# Reshaping a minibinder against a VapC toxin

The target is a VapC family toxin from a type II toxin-antitoxin system in Chromatiales: MHYLLDTSIIIAAIRGDTQQIRDKLDTTSLSEIVLSPVVMGELELSVENRQCPEINRARLDYLVEGLRLKPINAETSLQYGAIRAELERLGAPIDSNDCWIAAQALELEAILVTADVDAFSRVPGLVVENWLVETW

The starting design is a 68-residue minibinder: DREVARKAAEVLEDWMLGDAPQEDNREFNRVLDEYERNPTPETRQRYLDVAERVLRRAAENRRARAAA

This is the structural model for those sequences.
């Protein structure tokens, strides 16, 4: 089982916003967590926008060290086209970066972990979890 | 500023390993945010003081867990 963590989840993990994110990371093997190059690009932008980027560089490097970066490939591109076409037909377009992230999650048969469940739950066949909220 | 960067990574590690309590992590994030917003010698020293306290408490927790 693989988990693809999106940008919002990684940022929350760096800050430790809730106990739940740490508990989920404790119970998930590092070998099951994958990184998207699209997510890494968004995280790199986040670091560059900081007034003291070296601090967040250090935190990001610590967290992502040892996680597996999975490249985009031809199968990812097929999923991207299918997702975008379907959501545009439904009048519910998806952001380009989000579409690549969803496409990669489908290609890898991974659970997408995101704080934005509404945006991704519209993608057919995508399993989505939110590690920032507890359900009661 | 290598020292401030190293402290941030060390506090994150201790939090991820369960050695730093959530409230200590929140206090560290508050002084980190203050330093990032206004990097002065005073905000830098406050950041380093809090980081050192959090790291010291995490080390104490780690030793207590090992002894059990």
């Amino acid at each position: 089982m693989h988990y693809l963590l999106d940008t919002s989840i990684i940022i929350a993990a760096i800050r430790g916003d809730t106990q739940q994110i740490r508990d989920k990371l404790d119970t998930t093997s590092l070998s099951e967590i994958v990184l998207s190059p699209v997510v890494m690009g968004e995280l790199e932008l986040s670091v560059e926008n900081r007034q003291c980027p070296e601090i967040n560089r250090a935190r990001l490097d610590y967290l992502v060290e040892g996680l597996r970066l999975k490249p985009i490939n031809a199968e990812t591109s097929l999923q991207y086209g299918a997702i975008r076409a379907e959501l545009e037909r439904l009048g519910a377009p998806i952001d380009s970066n989000d579409c690549w992230i969803a496409a990669q999650a489908l290609e890898l048969e991974a659970i997408l972990v995101t704080a934005d469940v509404d945006a991704f739950s519209r993608v057919p066949g995508l399993v989505v979890e939110n590690w920032l909220v507890e359900t009661w | 500023d290598r020292e401030v960067a190293r402290k941030a990574a060390e506090v994150l590690e201790d939090w991820m390993l369960g050695d730093a309590p959530q409230e200590d992590n929140r206090e560290f994030n508050r002084v980190l945010d203050e330093y990032e917003r206004n990097p002065t010698p005073e905000t830098r020293q406050r950041y380093l003081d809090v980081a050192e306290r959090v790291l010291r408490r995490a080390a104490e927790n780690r030793r207590a867990r090992a002894a059990a």

The site spans two stretches of the target. One offers R15, R22, L25 and exposed backbone around G16. The other presents R50 and R59 among C52, I55, A58 and Y62. The binder lays its first two helices across this mixture of arginines and nonpolar surface.

All structures and binding effects here are computed, not measured. Each step makes replacements in the incumbent, the best binder so far.

## Step 1: A9R, Q22D, E36A

Problem: What follows from enlarging A9, acidifying Q22 and trimming E36?

Solution: Predicted binding is greatly reduced. Originally, A9 rests against target A58, Q22 hydrogen-bonds to the target's G16 backbone, and E36 forms a salt bridge with target R50. The variant cannot be placed reliably. Alanine cannot keep that bridge, but any of these replacements could be responsible.

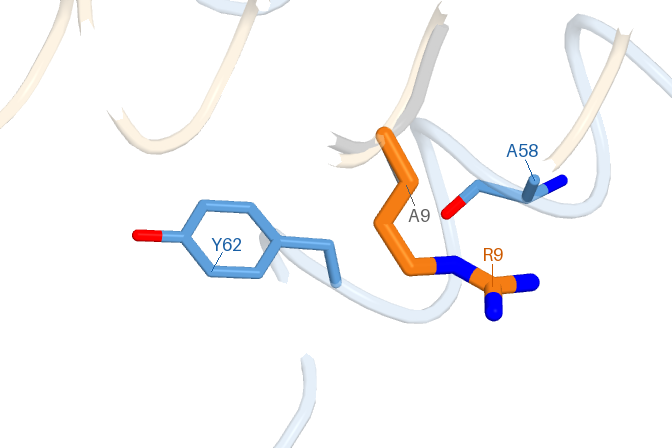
A9R near target A58 and Y62, with the old side chain gray, the new one orange and target residues blue. Each close-up shows one of several predicted models, with close polar atoms joined by dashes; only those that persist from model to model count as bonds in the text.

## Step 2: E13P

Problem: How does proline fare in helix 1?

Solution: E13P is predicted to be harmful. Glutamate lies against target Y62, while the proline variant has no dependable binding geometry. Lacking a backbone NH, proline probably disturbs the helix.

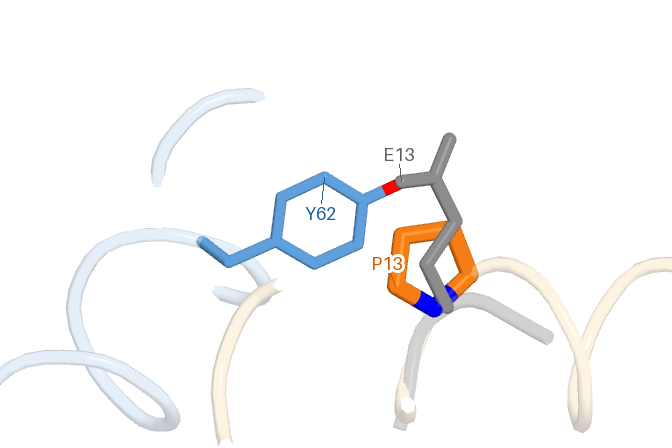
E13P beside target Y62.

## Step 3: N29Q

Problem: What does a longer amide do in helix 2?

Solution: N29Q sharply reduces predicted binding. N29 touches target R15 and hydrogen-bonds to its backbone and to target R59. With glutamine, no convincing complex emerges, suggesting that these bonds depend on reach.

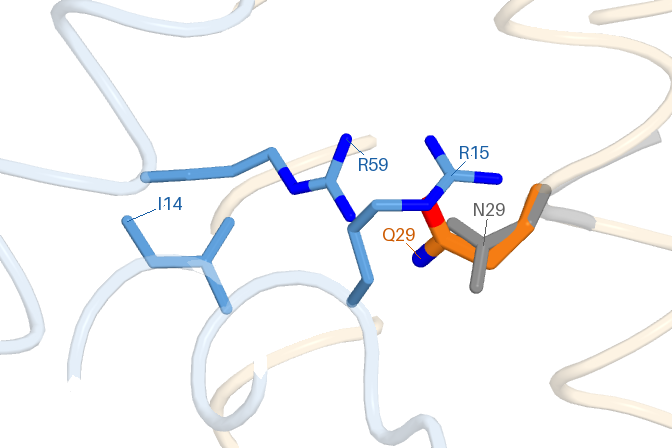
N29Q with target I14, R15 and R59.

## Step 4: D1F, E13K, E36T

Problem: Suppose three acids become phenylalanine, lysine and threonine. What happens?

Solution: The combination is predicted to be very harmful. Beforehand, terminal D1 only grazes target E54, E13 meets target Y62, and E36 engages target R50, C52 and N56. Placement now becomes uncertain. Losing the salt bridge is a plausible cause, though it is not isolated.

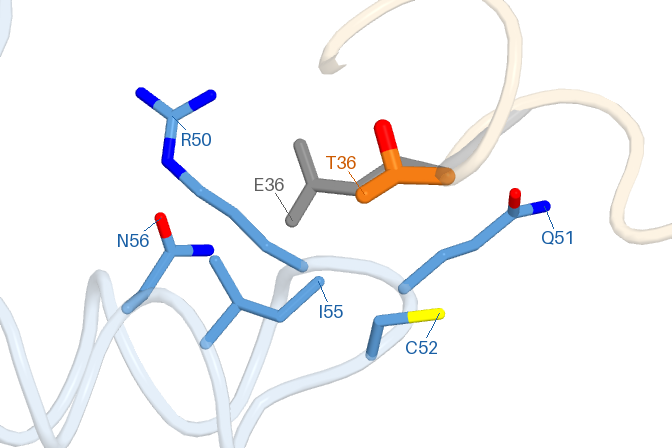
E36T among target R50, C52 and N56.

## Step 5: N29D

Problem: What if position 29 keeps its size but gains a charge?

Solution: With N29D, predicted binding is strongly reduced, and the binder's position is unresolved. Aspartate might seem suited to target R15 and R59, but it cannot donate a hydrogen bond to a backbone carbonyl. Together with N29Q, this suggests that both length and amide chemistry matter.

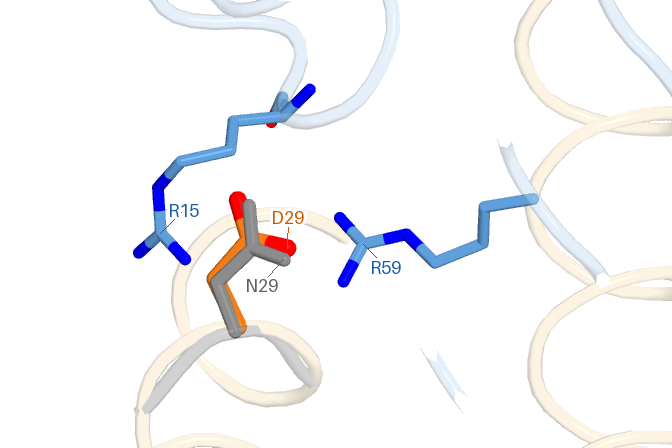
N29D near target R15 and R59.

## Step 6: W15L, Q22H, E36Y

Problem: How does removing a ring system from helix 1 and adding rings to helix 2 play out?

Solution: These replacements are predicted to be highly harmful. They alter W15, which covers target G16 and R22, along with Q22's backbone-binding amide and E36's bridging acid. No reliable arrangement remains, and their effects cannot be separated.

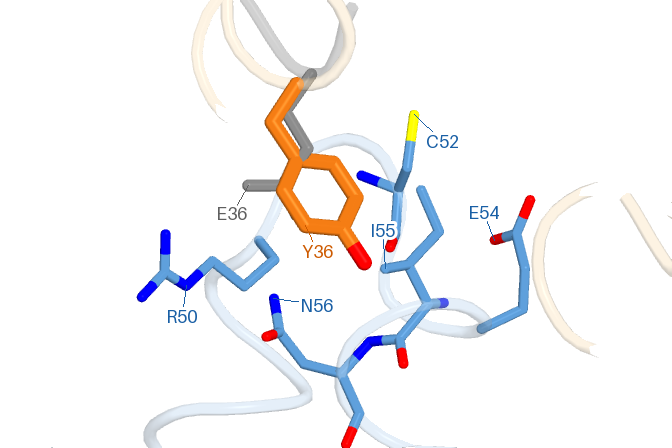
E36Y near target R50, C52 and N56.

## Step 7: E36R

Problem: What does reversing the charge at position 36 do?

Solution: E36R alone greatly reduces predicted binding, leaving no trustworthy placement. Where glutamate pairs with target R50, arginine would probably repel it. A need for this acid also fits the earlier alanine, threonine and tyrosine combinations.

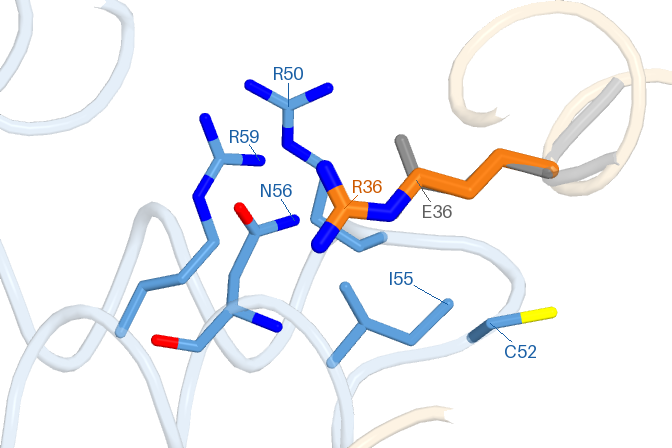
E36R with target R50, N56 and R59.

## Step 8: E13R

Problem: And the same reversal at position 13?

Solution: E13R is predicted to be helpful and enters the incumbent. Arginine lies against target Y62 as glutamate did, perhaps suiting the aromatic ring better while, unlike proline, preserving the helix. The earlier lysine came with other replacements, so it cannot settle whether charge is the reason.

Elsewhere, binder W15 gains a hydrogen bond to the target's G16 backbone as Q22 loses its own. Binder M16 reaches target Y62, and E36 loses its bond to target N56.

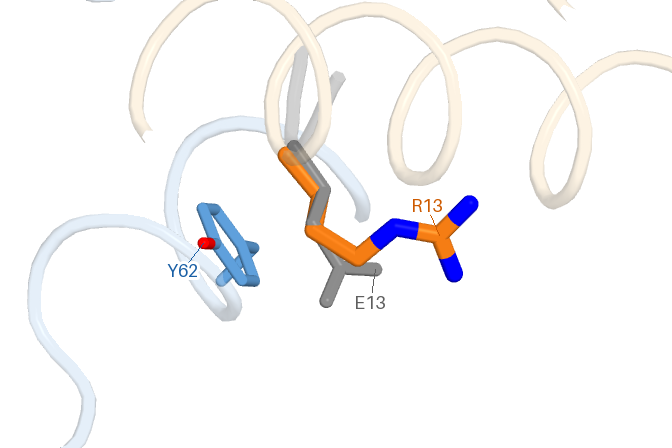
E13R beside target Y62.

## Step 9: N25D

Problem: How does an acid fare at position 25 in helix 2?

Solution: Predicted binding is much reduced by N25D. In the incumbent, N25 touches target G16 and hydrogen-bonds to its backbone. The variant finds no clear fit, possibly because a carboxylate is a poor partner for backbone carbonyls.

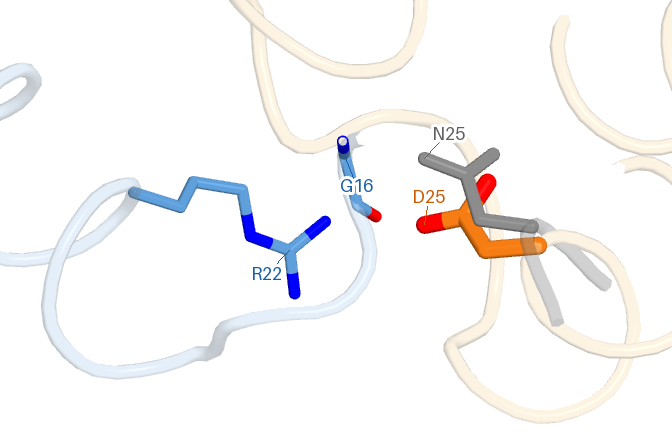
N25D near target G16 and R22.

## Step 10: W15Y

Problem: What happens with a smaller aromatic at position 15?

Solution: W15Y is predicted to be very harmful. Tryptophan spans target G16 and R22 and bonds to the G16 backbone, whereas the tyrosine variant's placement is uncertain. The broad indole may cover this surface better.

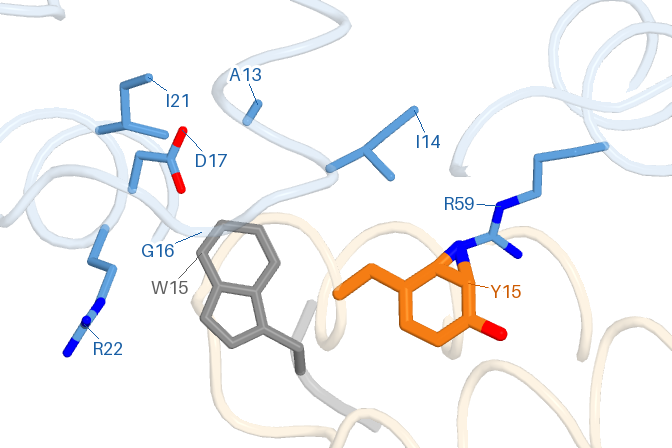
W15Y among target G16, D17 and R22.

## Step 11: A5K, A8S, L32M

Problem: What if two helix 1 alanines turn polar and a helix 2 leucine becomes methionine?

Solution: Together they severely reduce predicted binding. Binder A5, A8 and L32 sit against target E54, R59 and I55, respectively, and the variant yields no credible complex. Disturbed close packing is possible, but no single replacement can be blamed.

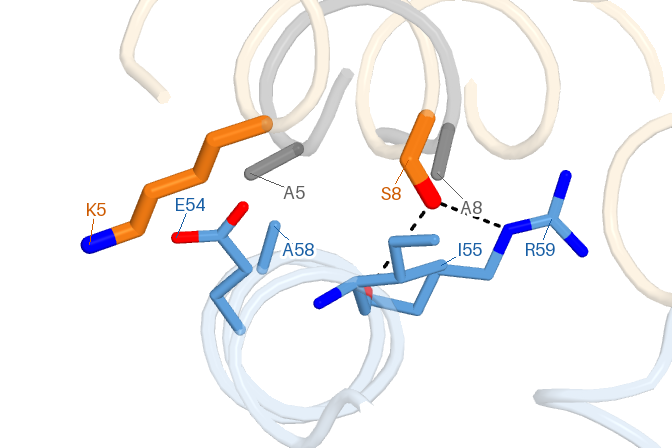
A8S and A5K with target E54, I55, A58 and R59.

## Step 12: N25Y

Problem: What does tyrosine do at position 25?

Solution: Predicted binding is improved, and N25Y joins E13R in the incumbent. The ring lies over target R15 and G16, and hydrogen bonds to target R59 and the I14 backbone replace asparagine's bond to G16. Combining surface coverage with an uncharged hydroxyl probably explains the gain. Meanwhile, binder Q22 takes back the G16 backbone bond from W15 and releases the target's D17 backbone.

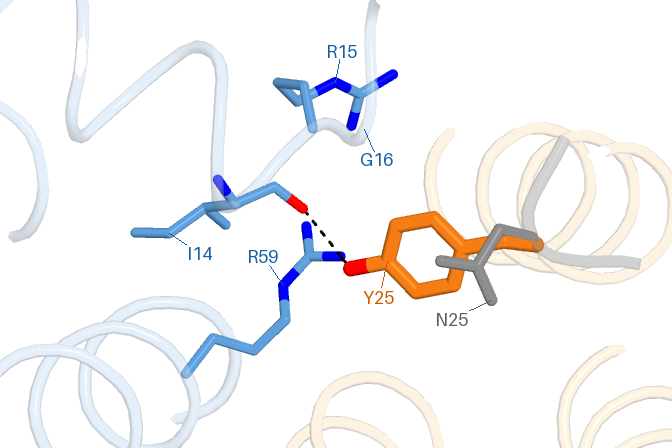
N25Y with target I14, R15, G16 and R59.

## Step 13: W15Y

Problem: With Y25 present, how does W15Y fare?

Solution: Again, it is predicted to be strongly harmful. This time tyrosine keeps tryptophan's contacts, touching target G16 and R22 and bonding to R22 through its own backbone. The contacts therefore do not explain the loss.

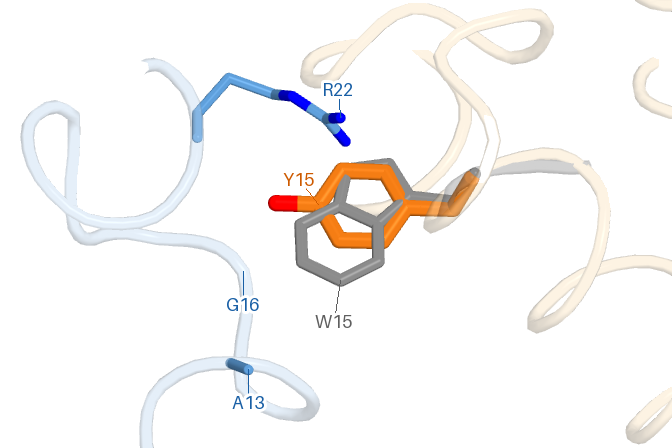
W15Y near target A13, G16 and R22.

## Step 14: V4E, D14L, M16Y

Problem: What comes of placing glutamate, leucine and tyrosine along helix 1?

Solution: The set is predicted to be helpful, and all three pass into the incumbent. Where M16 touches target L25, Y16 also reaches target R22 and L63 and hydrogen-bonds to the A13 backbone. E4 keeps valine's contact with target I55, which binder Y47 in helix 3 now joins. Position 14 makes no lasting target contact either way. Y16 is a tempting explanation, but the gain belongs to the set.

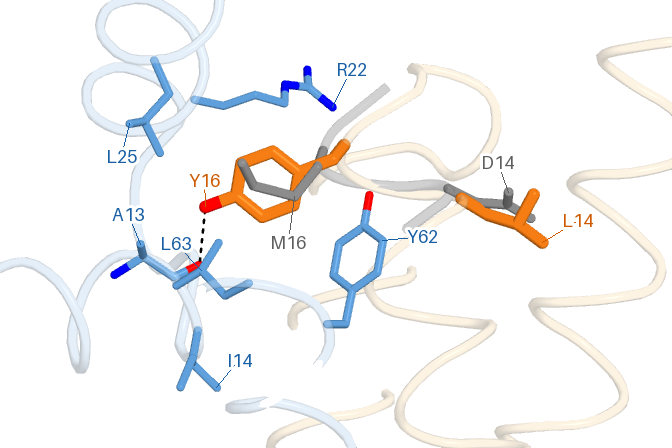
M16Y and D14L with target A13, R22, L25 and L63.

## Step 15: Y16G

Problem: What if position 16 has no side chain?

Solution: Y16G greatly reduces predicted binding, and the binder's placement becomes unreliable. Glycine cannot supply tyrosine's packing or its bond to target A13. It may also loosen the helix, so this does not isolate tyrosine's advantage over methionine.

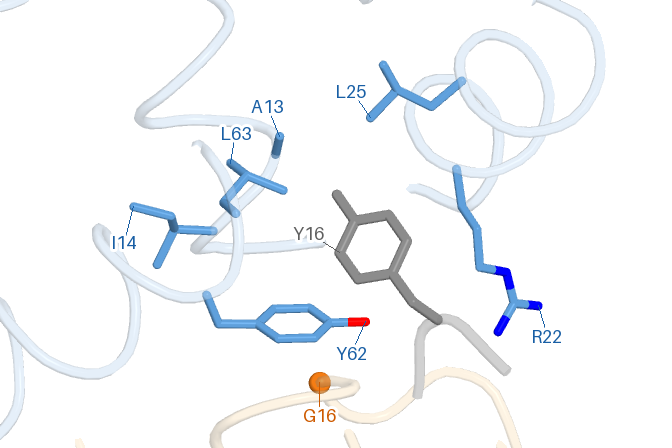
Y16G near target A13, R22, L25 and L63.

## Step 16: Y25W

Problem: How does a larger aromatic fare at position 25?

Solution: Y25W is predicted to be very harmful. Tryptophan touches target I14 and bonds to the G16 backbone, but lacks tyrosine's bonds to target I14 and R59. Binder W15 also loses its packing against G16, Q22 its bond to G16, and N29 its packing against target R15. The larger ring may displace its neighbours.

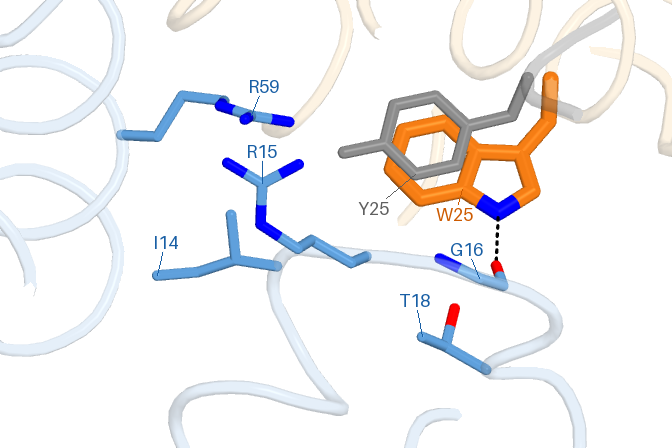
Y25W with target I14, R15, G16 and R59.

## What this target wants

The best design comes from step 14 and carries V4E, E13R, D14L, M16Y and N25Y. Its predicted binding is greatly improved over the start, with a confidently modelled interface.

Its sequence is: DREEARKAAEVLRLWYLGDAPQEDYREFNRVLDEYERNPTPETRQRYLDVAERVLRRAAENRRARAAA

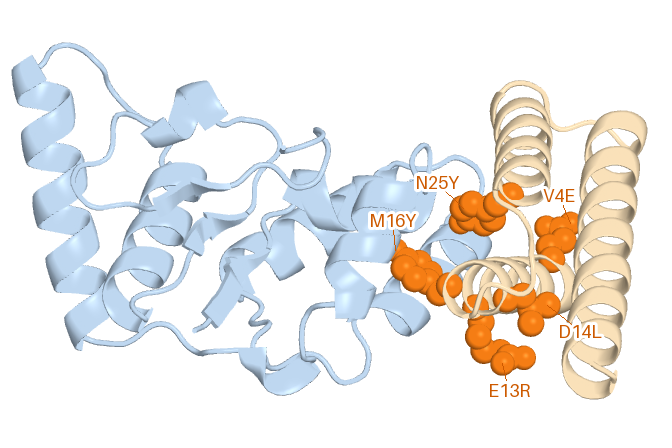
The final complex, with the target pale blue, the binder pale orange and side chains changed from the start as orange spheres.

On binder helix 1, the predictions favor arginine at 13 against target Y62, tryptophan at 15 over target G16 and R22, and tyrosine at 16 near target L25 and L63, although that tyrosine arrives within a set. Alanines at 5, 8 and 9 complete this face, but are tested only in combinations.

On helix 2, they favor tyrosine at 25 and asparagine at 29, each linking target backbone with target R59, and glutamate at 36 opposite target R50.

They disfavor proline at 13, tyrosine at 15, glycine at 16, tryptophan at 25, glutamine at 29 and arginine at 36. Despite the target's many arginines, they also disfavor aspartate at 25 and 29, where the binder faces exposed backbone.